# Substitutions in an antibody Fv against a bacterial TfoX/Sxy family protein

The target is a bacterial protein of the TfoX/Sxy family, possibly a single domain of it. Its modelled binding site spans helices, strands and loops, and includes hydrophobic, polar and acidic residues.

Target sequence: MTTSSFVEFILDQLDGLPDVVSKRMFGGHGLYAGGVFIGIFADGLLYLKTDTTTRQPYIEAGMGPFQFQEKTLKNYYQVPVDVLEDTDTLKSWAQQSIKVAQAG

Starting Fv: VH: QVQLVQSGAEVKKPGASVKVSCKAFGYTLTNDLIHWVRQAPGQGLEWVGWINIKDGYTRYAQKFQGRVTMTRDTSISTAYMELSRLRSDDTAVYYCARRNLTVYRYPKFYWGQGTMVTVSS VL: DIQMTQSPSSVSASVGDRVTIACQASQSISKHLNWYQQRPGKAPQLLIYKASNLESGVPSRFSGSGSGTDFTLTINSLQPEDFATYYCQQYRLGALTFGGGTKLEIK

A model of the two together, with the target as the first chain:
């Protein structure tokens, strides 16, 4: 699956969330919903914004934070493949990310 | 391709501890989980837990909470499982199994050869 | 935790038979289920991934089906080399849970 195809797949999975778009950014694509930045596409993976109240399911799935050029973005965690392919769960996690982004 | 080579067979007495190693060859463990799965003689497969190689976080099956410790040494691409307060029903073959976190289609597991741990008085 | 119930625990069959092995999850796991074959003294070998996809090199007489909670492994036209134990394994949300296994004995 190409990078462009992966982004389009995820956007299709998130259909029904408010104003879901991707925008090109340094090293990949940013994921936006309702005008807020909620996630990162990089290296064929999706990372969603988390906080201490939403992060545990990612950690228990064995996922880690986004790293770019030796820096760790502690608030963005990789989405596991089984969630990427489960539309209801992916939407639920993205909704949590929207709330996290709106609160901060 | 990736080979996982585990430490050799162990014979232990009840109450002792055992530490099994799992070393990757032909690949450096980075964005990987190492699962540990055991199989008692004539029995099925039982998940023990995993360690995330990058950050050292662990998740253990409830049955093993308080008796198992998983660690890793990233400099030598090696994961470890230590099981304490051994009892006879811990006699099993212990497998490590690698899951690569950068593969987004499905989690494929690469298995070590197994380590026989025998607990007898 | 997601429990996996596998049946039957053993089956005795003849070469050429069709064998069906079932696995049931305690809650939906979508298609996040693998099937393994284990020969005596060996580590498990992947047969089917994501419920229905054959792993490279697996004979086409093996097939998997199901989604949600109910899954089936089918062996069409059983061969002598298919004597082994078969396990289902779910991988949803990080914890692994295995079925209890099905020992296939060839008459």
């Amino acid at each position: 699956m190409t990078t462009s195809s992966f982004v389009e797949f995820i956007l299709d999975q998130l259909d029904g969330l408010p104003d879901v778009v991707s925008k090109r950014m340094f090293g990949g694509h940013g994921l936006y919903a309702g005008g807020v930045f909620i996630g990162i596409f990089a290296d064929g993976l999706l990372y969603l914004k988390t906080d201490t109240t939403t992060r545990q399911p990612y950690i228990e799935a064995g996922m880690g934070p986004f790293q770019f050029q030796e820096k760790t973005l502690k608030n963005y965690y990789q989405v596991p493949v089984d969630v990427l392919e489960d539309t209801d769960t992916l939407k639920s996690w993205a909704q949590q990310s929207i709330k996290v982004a709106q609160a901060g | 391709q990736v080979q996982l080579v585990q430490s050799g067979a162990e014979v232990k007495k009840p109450g002792a501890s055992v530490k099994v190693s799992c070393k990757a060859f032909g690949y450096t463990l980075t964005n990987d989980l190492i699962h540990w799965v055991r199989q008692a003689p004539g029995q099925g497969l039982e998940w023990v837990g995993w360690i995330n190689i990058k950050d050292g976080y662990t998740r253990y099956a409830q049955k093993f909470q308080g008796r198992v410790t998983m660690t890793r040494d990233t400099s030598i691409s090696t994961a470890y499982m230590e099981l304490s307060r051994l009892r006879s029903d811990d006699t099993a073959v212990y497998y490590c199994a690698r899951r690569n976190l950068t593969v987004y289609r499905y989690p494929k597991f690469y298995w070590g050869q197994g380590t026989m741990v025998t607990v007898s008085s | 935790d997601i429990q996996m119930t596998q049946s039957p625990s053993s089956v005795s069959a003849s070469v050429g038979d069709r064998v069906t092995i079932a696995c049931q999850a305690s809650q939906s796991i979508s298609k996040h289920l693998n099937w393994y074959q284990q020969r005596p003294g060996k580590a498990p070998q992947l047969l089917i991934y994501k419920a229905s996809n054959l792993e490279s090199g697996v004979p086409s007489r093996f097939s998997g089906s199901g989604s949600g909670t109910d899954f089936t492994l089918t062996i069409n036209s059983l061969q002598p080399e298919d004597f082994a134990t078969y396990y289902c394994q779910q991988y949803r949300l990080g914890a692994l849970t295995f079925g209890g296994g099905t020992k296939l004995e060839i008459k």

All structures and changes in binding described here are computed predictions, not measurements. Binder residues carry the prefix H: (heavy chain) or L: (light chain), and target residues have none. Numbering is sequential along each chain. The starting design has no reliable pose on the target and serves as the first running best.

## Variant 1: H:Y104P + H:P107L

The H:Y104P + H:P107L variant is built from the starting design and is predicted to be the weaker binder of the two. The substitutions shift a proline within CDR-H3 and remove an aromatic ring, which may alter the loop's shape. Neither design is placed reliably, so contacts cannot explain the loss, and the starting design stays.

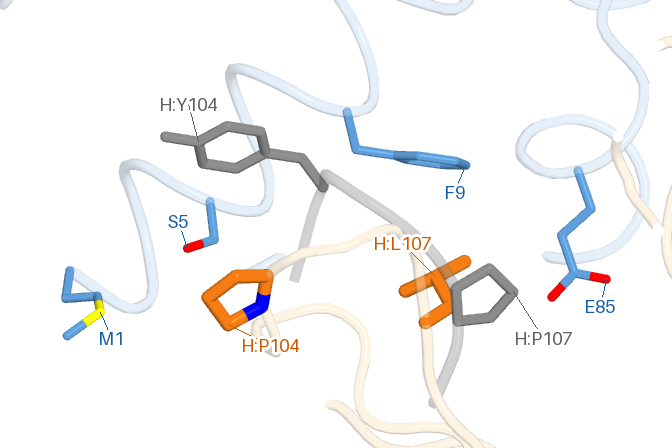
H:Y104P + H:P107L, with the old binder laid onto the new pose, old side chains in gray, new ones in orange, and target M1, S5, F9 and E85 in blue. Only one of the repeated predictions is pictured each time, with dashes for its possible hydrogen bonds; the description keeps to bonds found in a majority of the models.

## Variant 2: H:V103G

With H:V103G, predicted binding moves upward. The Fv now takes a credible pose, with H:G103 of CDR-H3 lying lightly against G44 and L45. Glycine adds almost no contact surface, so the benefit plausibly comes from removing a branched side chain or freeing the backbone to turn. This variant becomes the running best.

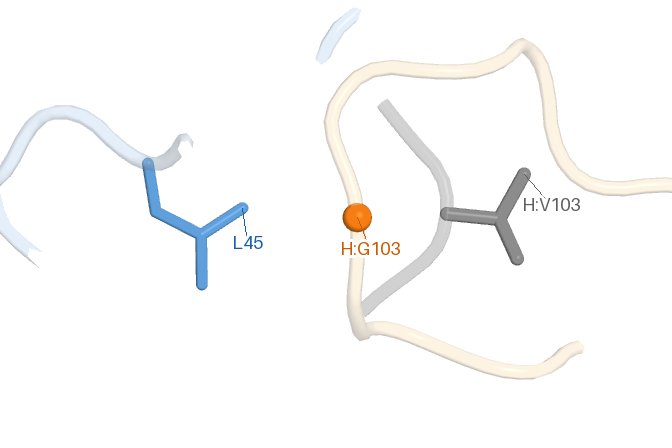
H:V103G with target L45.

## Variant 3: H:D55V + H:Y104F

As a result of H:D55V + H:Y104F, predicted affinity increases. In CDR-H2, H:V55 grazes G64 and P65 as the aspartate does, and also reaches Q67. In CDR-H3, H:F104 keeps the tyrosine's packing against M1, F6, F9 and L84 and extends it to V81 and E85. Elsewhere, H:N31 gains a hydrogen bond to Q78, while L:H32 stops packing against E85.

A ring without a hydroxyl may suit this largely nonpolar pocket, and losing a negative charge may help near an acidic target. Neither substitution is tested alone, and both are carried forward.

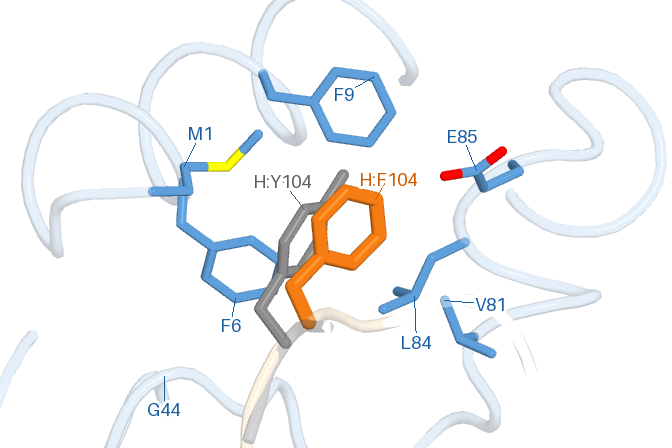
H:Y104F with target M1, F6, F9, V81, L84 and E85.

## Variant 4: H:N31Y + L:K50H

The H:N31Y + L:K50H variant looks, in the prediction, like a worse binder than the running best. In CDR-H1, H:Y31 trades the hydrogen bond to Q78 for one to D43 and rests against L45. In CDR-L2, the salt bridge from L:K50 to E85 disappears, and the shorter, mostly neutral histidine finds no lasting partner. H:T102 gains packing against L45, but H:W50 loses it with E60 and H:F104 with V81. Either substitution could be responsible, and both are dropped.

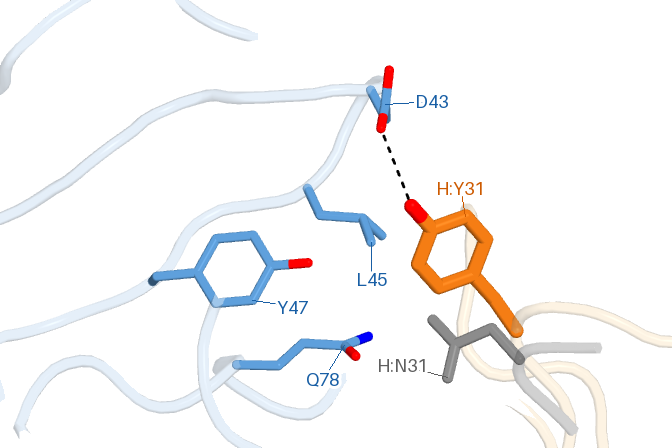
H:N31Y with target D43, L45, Y47 and Q78.

## Variant 5: L:L93R

Once L:L93R is introduced, the Fv is expected to bind more loosely. The CDR-L3 leucine only brushes E60 and A61, whereas arginine makes a backbone hydrogen bond to D82, a salt bridge with D86 and a hydrogen bond to T89. These apparently favorable contacts do not explain the loss, although desolvating a charged group can cost more than its new bonds return. Leucine stays.

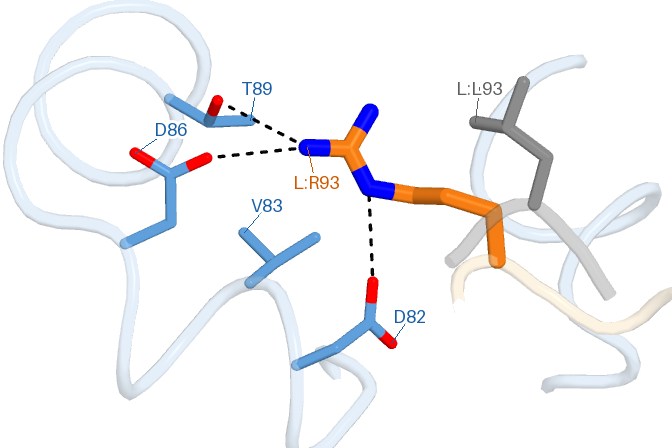
L:L93R with target D82, V83, D86 and T89.

## Variant 6: H:G103M

By the computed result, H:G103M is a loss for binding. Glycine sits lightly against D43, G44 and L45, while methionine leaves these residues and makes only glancing contact with V81. Together with the earlier valine, this suggests that the loop has little room for a side chain here. Glycine is retained.

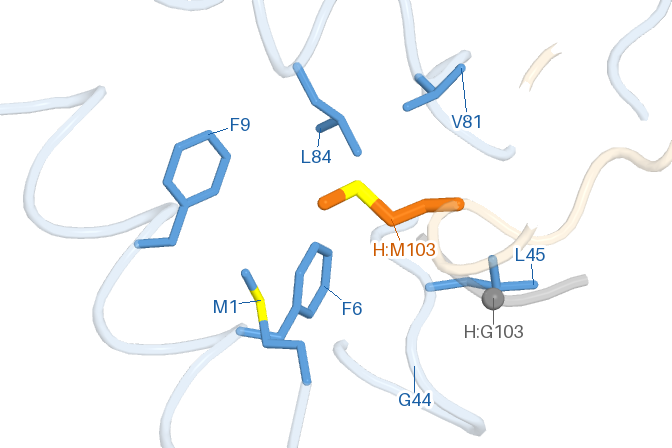
H:G103M with target residues including G44, L45 and V81.

## Variant 7: H:Y57N

Built from the running best, the H:Y57N variant is predicted to bind neither more strongly nor more weakly. The CDR-H2 tyrosine lies against P65 and Y77, whereas asparagine just reaches I59. H:N31 loses its bond to Q78, but H:K54 gains one to Q67, and L:H32 and L:L93 settle against E85 and W93, respectively. These changes may roughly cancel, and the running best is unchanged.

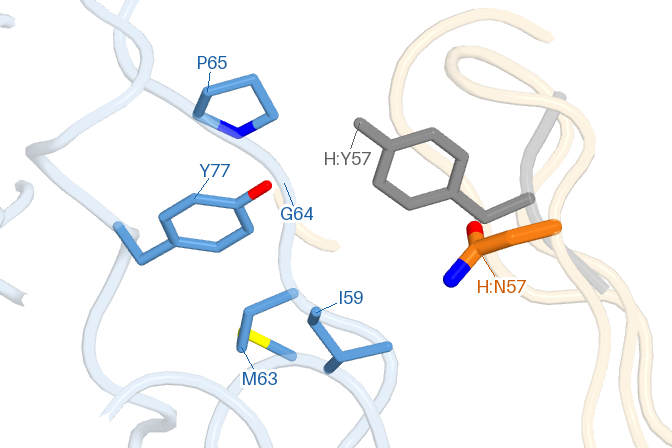
H:Y57N with target I59, M63, G64, P65 and Y77.

## Variant 8: H:Y106H

For H:Y106H, the predicted direction of binding is upward. The CDR-H3 tyrosine has only marginal contact with E85, and histidine has no persistent target contact in this model. The contacts therefore leave the gain unexplained, though a smaller ring might help the loop settle. The substitution is carried forward.

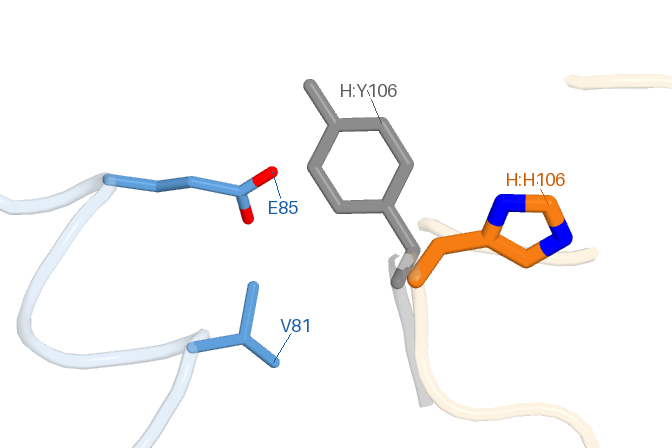
H:Y106H with target V81 and E85.

## Variant 9: L:L93R

As a result of L:L93R on the updated running best, computed affinity decreases. Leucine here makes a backbone hydrogen bond to D82. Arginine loses that bond and merely skims E60, A61 and D82, suggesting that the side chain affects how the CDR-L3 backbone meets the target. The variant is set aside.

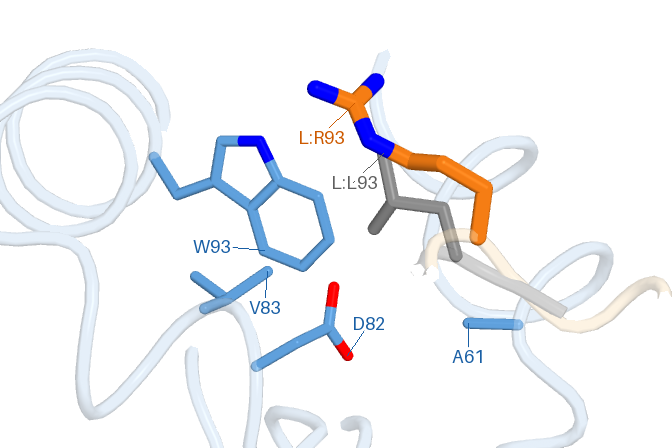
L:L93R with target A61, D82, V83 and W93.

## Variant 10: H:N52L + H:G103N

The H:N52L + H:G103N variant is modelled as a far worse binder than the running best, and it no longer has a dependable pose. In the running best, H:N52 of CDR-H2 hydrogen-bonds to the backbone of G62, and H:G103 lies beside D43, G44 and L45. A leucine side chain cannot make that bond, and asparagine may crowd the glycine's position. Their effects cannot be separated, and neither is kept.

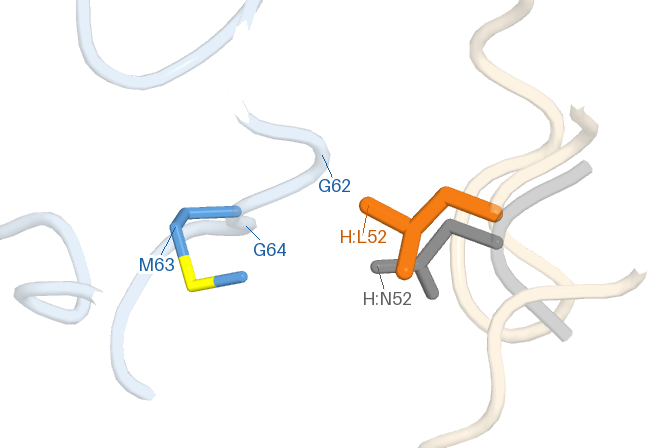
H:N52L with target G62, M63 and G64.

## Variant 11: H:T102Y

With H:T102Y in place, the Fv is predicted to hold the target more loosely. Tyrosine turns the threonine's faint contact with L45 into firmer packing. Further along CDR-H3, however, H:F104 loses its backbone-to-backbone hydrogen bond with G44, and H:P107 loses its packing against V81. The larger ring seems to gain local contact by displacing the rest of the loop. Threonine stays.

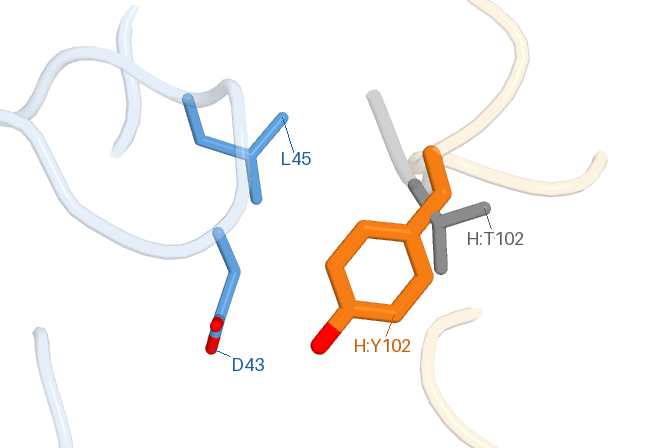
H:T102Y with target D43 and L45.

## Variant 12: L:H32S

On the modelled evidence, L:H32S is a gain for binding. The CDR-L1 histidine rests against D82 and hydrogen-bonds to its backbone, whereas serine scarcely reaches it. L:R92 of CDR-L3 now bonds to that backbone instead, so the smaller residue may be making room for the arginine. This variant becomes the running best.

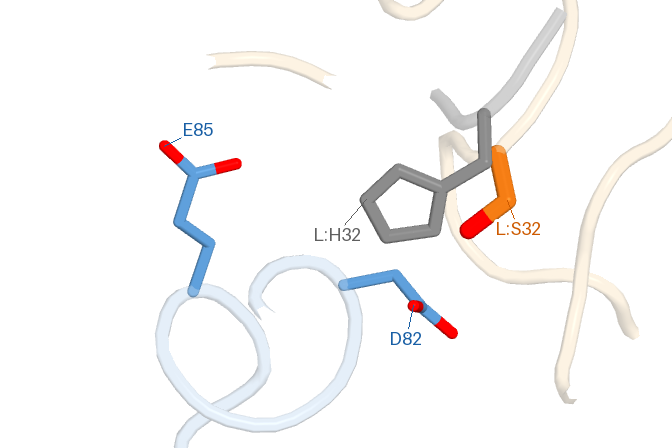
L:H32S with target D82 and E85.

## Variant 13: L:L93R

The L:L93R variant, rebuilt from this running best, is predicted to be the weaker binder. Leucine now both makes a backbone hydrogen bond to D82 and lies against W93. Arginine gives these up for a light touch on E60, and L:R92 loses its bond to the D82 backbone. A nonpolar side chain appears to seat this loop better, and leucine is retained.

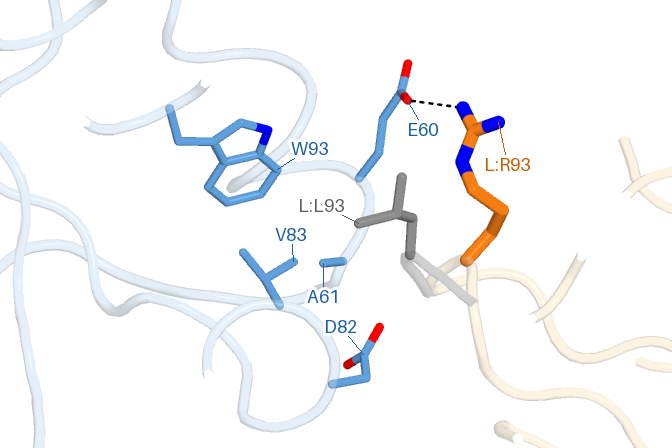
L:L93R with target E60, A61, D82, V83 and W93.

## Variant 14: H:N52S + H:L101I

With H:N52S + H:L101I, predicted binding moves sharply downward. H:S52 preserves the hydrogen bond to the G62 backbone and adds packing there, while H:W50 gains contact with A61. In CDR-H3, H:L101 lies against M63 and makes a backbone hydrogen bond to Q78, but isoleucine only grazes L45 and Q78. Also lost are the H:N31 bond to Q78, the H:R99 salt bridge with D82 and the H:F104 backbone bond with G44.

The pattern suggests that isoleucine's branch near the backbone distorts CDR-H3, although no variant isolates it. Both substitutions are discarded.

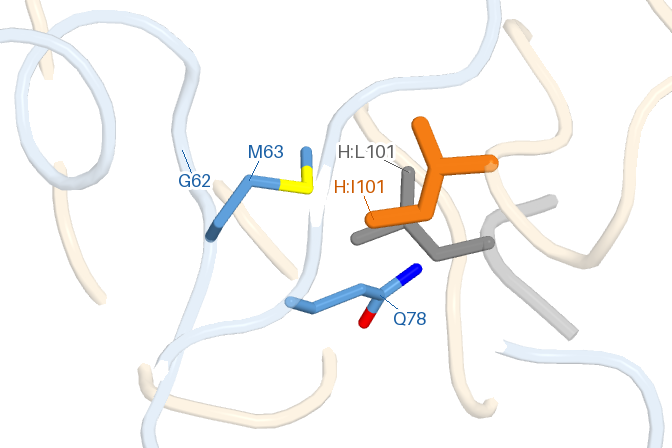
H:L101I with target G62, M63 and Q78.

## Variant 15: H:R99Q

As a result of H:R99Q, predicted affinity increases. The CDR-H3 arginine forms a salt bridge with D82, while glutamine has no stable target contact. D82 pairs with L:R92 instead and so keeps a positive partner. One reading is that the two arginines compete for the same acidic patch, which the light chain reaches more comfortably. The substitution is carried forward.

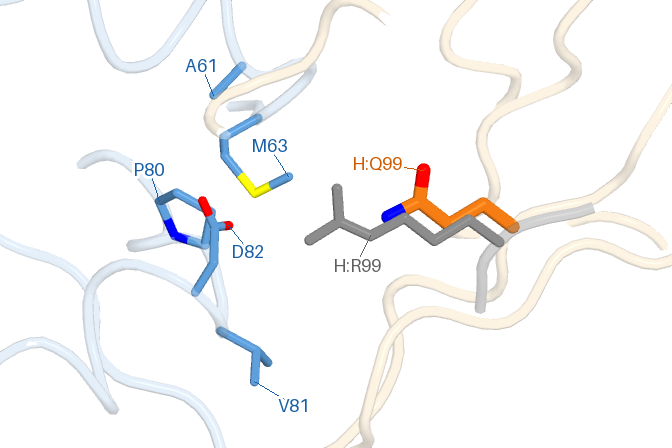
H:R99Q with target A61, M63, P80, V81 and D82.

## Variant 16: H:Y57N + H:H106Y

By the prediction, H:Y57N + H:H106Y makes little difference to binding. H:Y57 here rests against I59 and hydrogen-bonds to Y77, whereas asparagine keeps only slight contact with I59. H:Y106 retains the hydrogen bond that histidine now makes to E85 and adds packing against V81 and E85. The changes may offset each other, or both may be nearly neutral in this background. The running best stands.

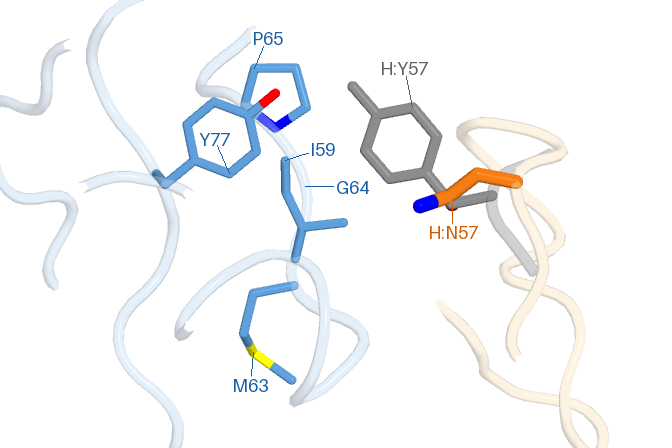
H:Y57N with target I59, M63, G64, P65 and Y77.

## The resulting design

The overall best is variant 15, which carries H:D55V + H:R99Q + H:V103G + H:Y104F + H:Y106H + L:H32S. It is predicted to bind far better than the starting design, and its interface is modelled with confidence.

Final Fv: VH: QVQLVQSGAEVKKPGASVKVSCKAFGYTLTNDLIHWVRQAPGQGLEWVGWINIKVGYTRYAQKFQGRVTMTRDTSISTAYMELSRLRSDDTAVYYCARQNLTGFRHPKFYWGQGTMVTVSS VL: DIQMTQSPSSVSASVGDRVTIACQASQSISKSLNWYQQRPGKAPQLLIYKASNLESGVPSRFSGSGSGTDFTLTINSLQPEDFATYYCQQYRLGALTFGGGTKLEIK

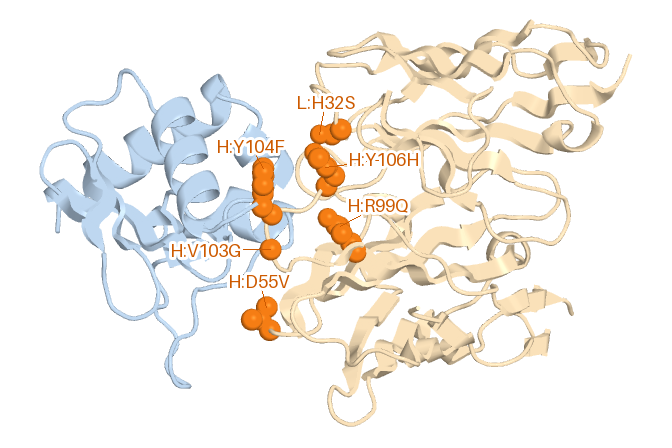
The whole final complex, with the target in pale blue, the binder in pale orange and side chains that differ from the start as orange spheres.

## What the predictions favor against this target

In CDR-H3, the predictions favor a nonpolar aromatic ring at H:104, set among M1, F6, F9, V81 and L84, with its backbone bonded to G44. They also favor glycine at H:103, a small residue at H:102, and leucine at H:101 to meet M63 and Q78.

The other heavy-chain loops cover the stretch around G62. H:W50 and H:L33 supply packing, while H:N52 and H:R59 hydrogen-bond to the backbones of G62 and E60. Polar side chains at H:31 and H:54 reach Q78 and Q67, and H:57 tolerates either tyrosine or asparagine.

The acidic residues call for well-placed positive charges: L:K50 for E85, which also bonds to H:H106, and L:R92 for D82 and D86. Nearby, the predictions prefer a small residue at L:32, a neutral one at H:99, and leucine at L:93 against W93.

The predictions disfavor arginine at L:93, added bulk at H:102 or H:103, and especially the pairs H:N52L + H:G103N and H:N52S + H:L101I. New side-chain contacts do not reliably improve predicted binding, particularly when they cost the backbone hydrogen bonds that appear to hold the loops in place.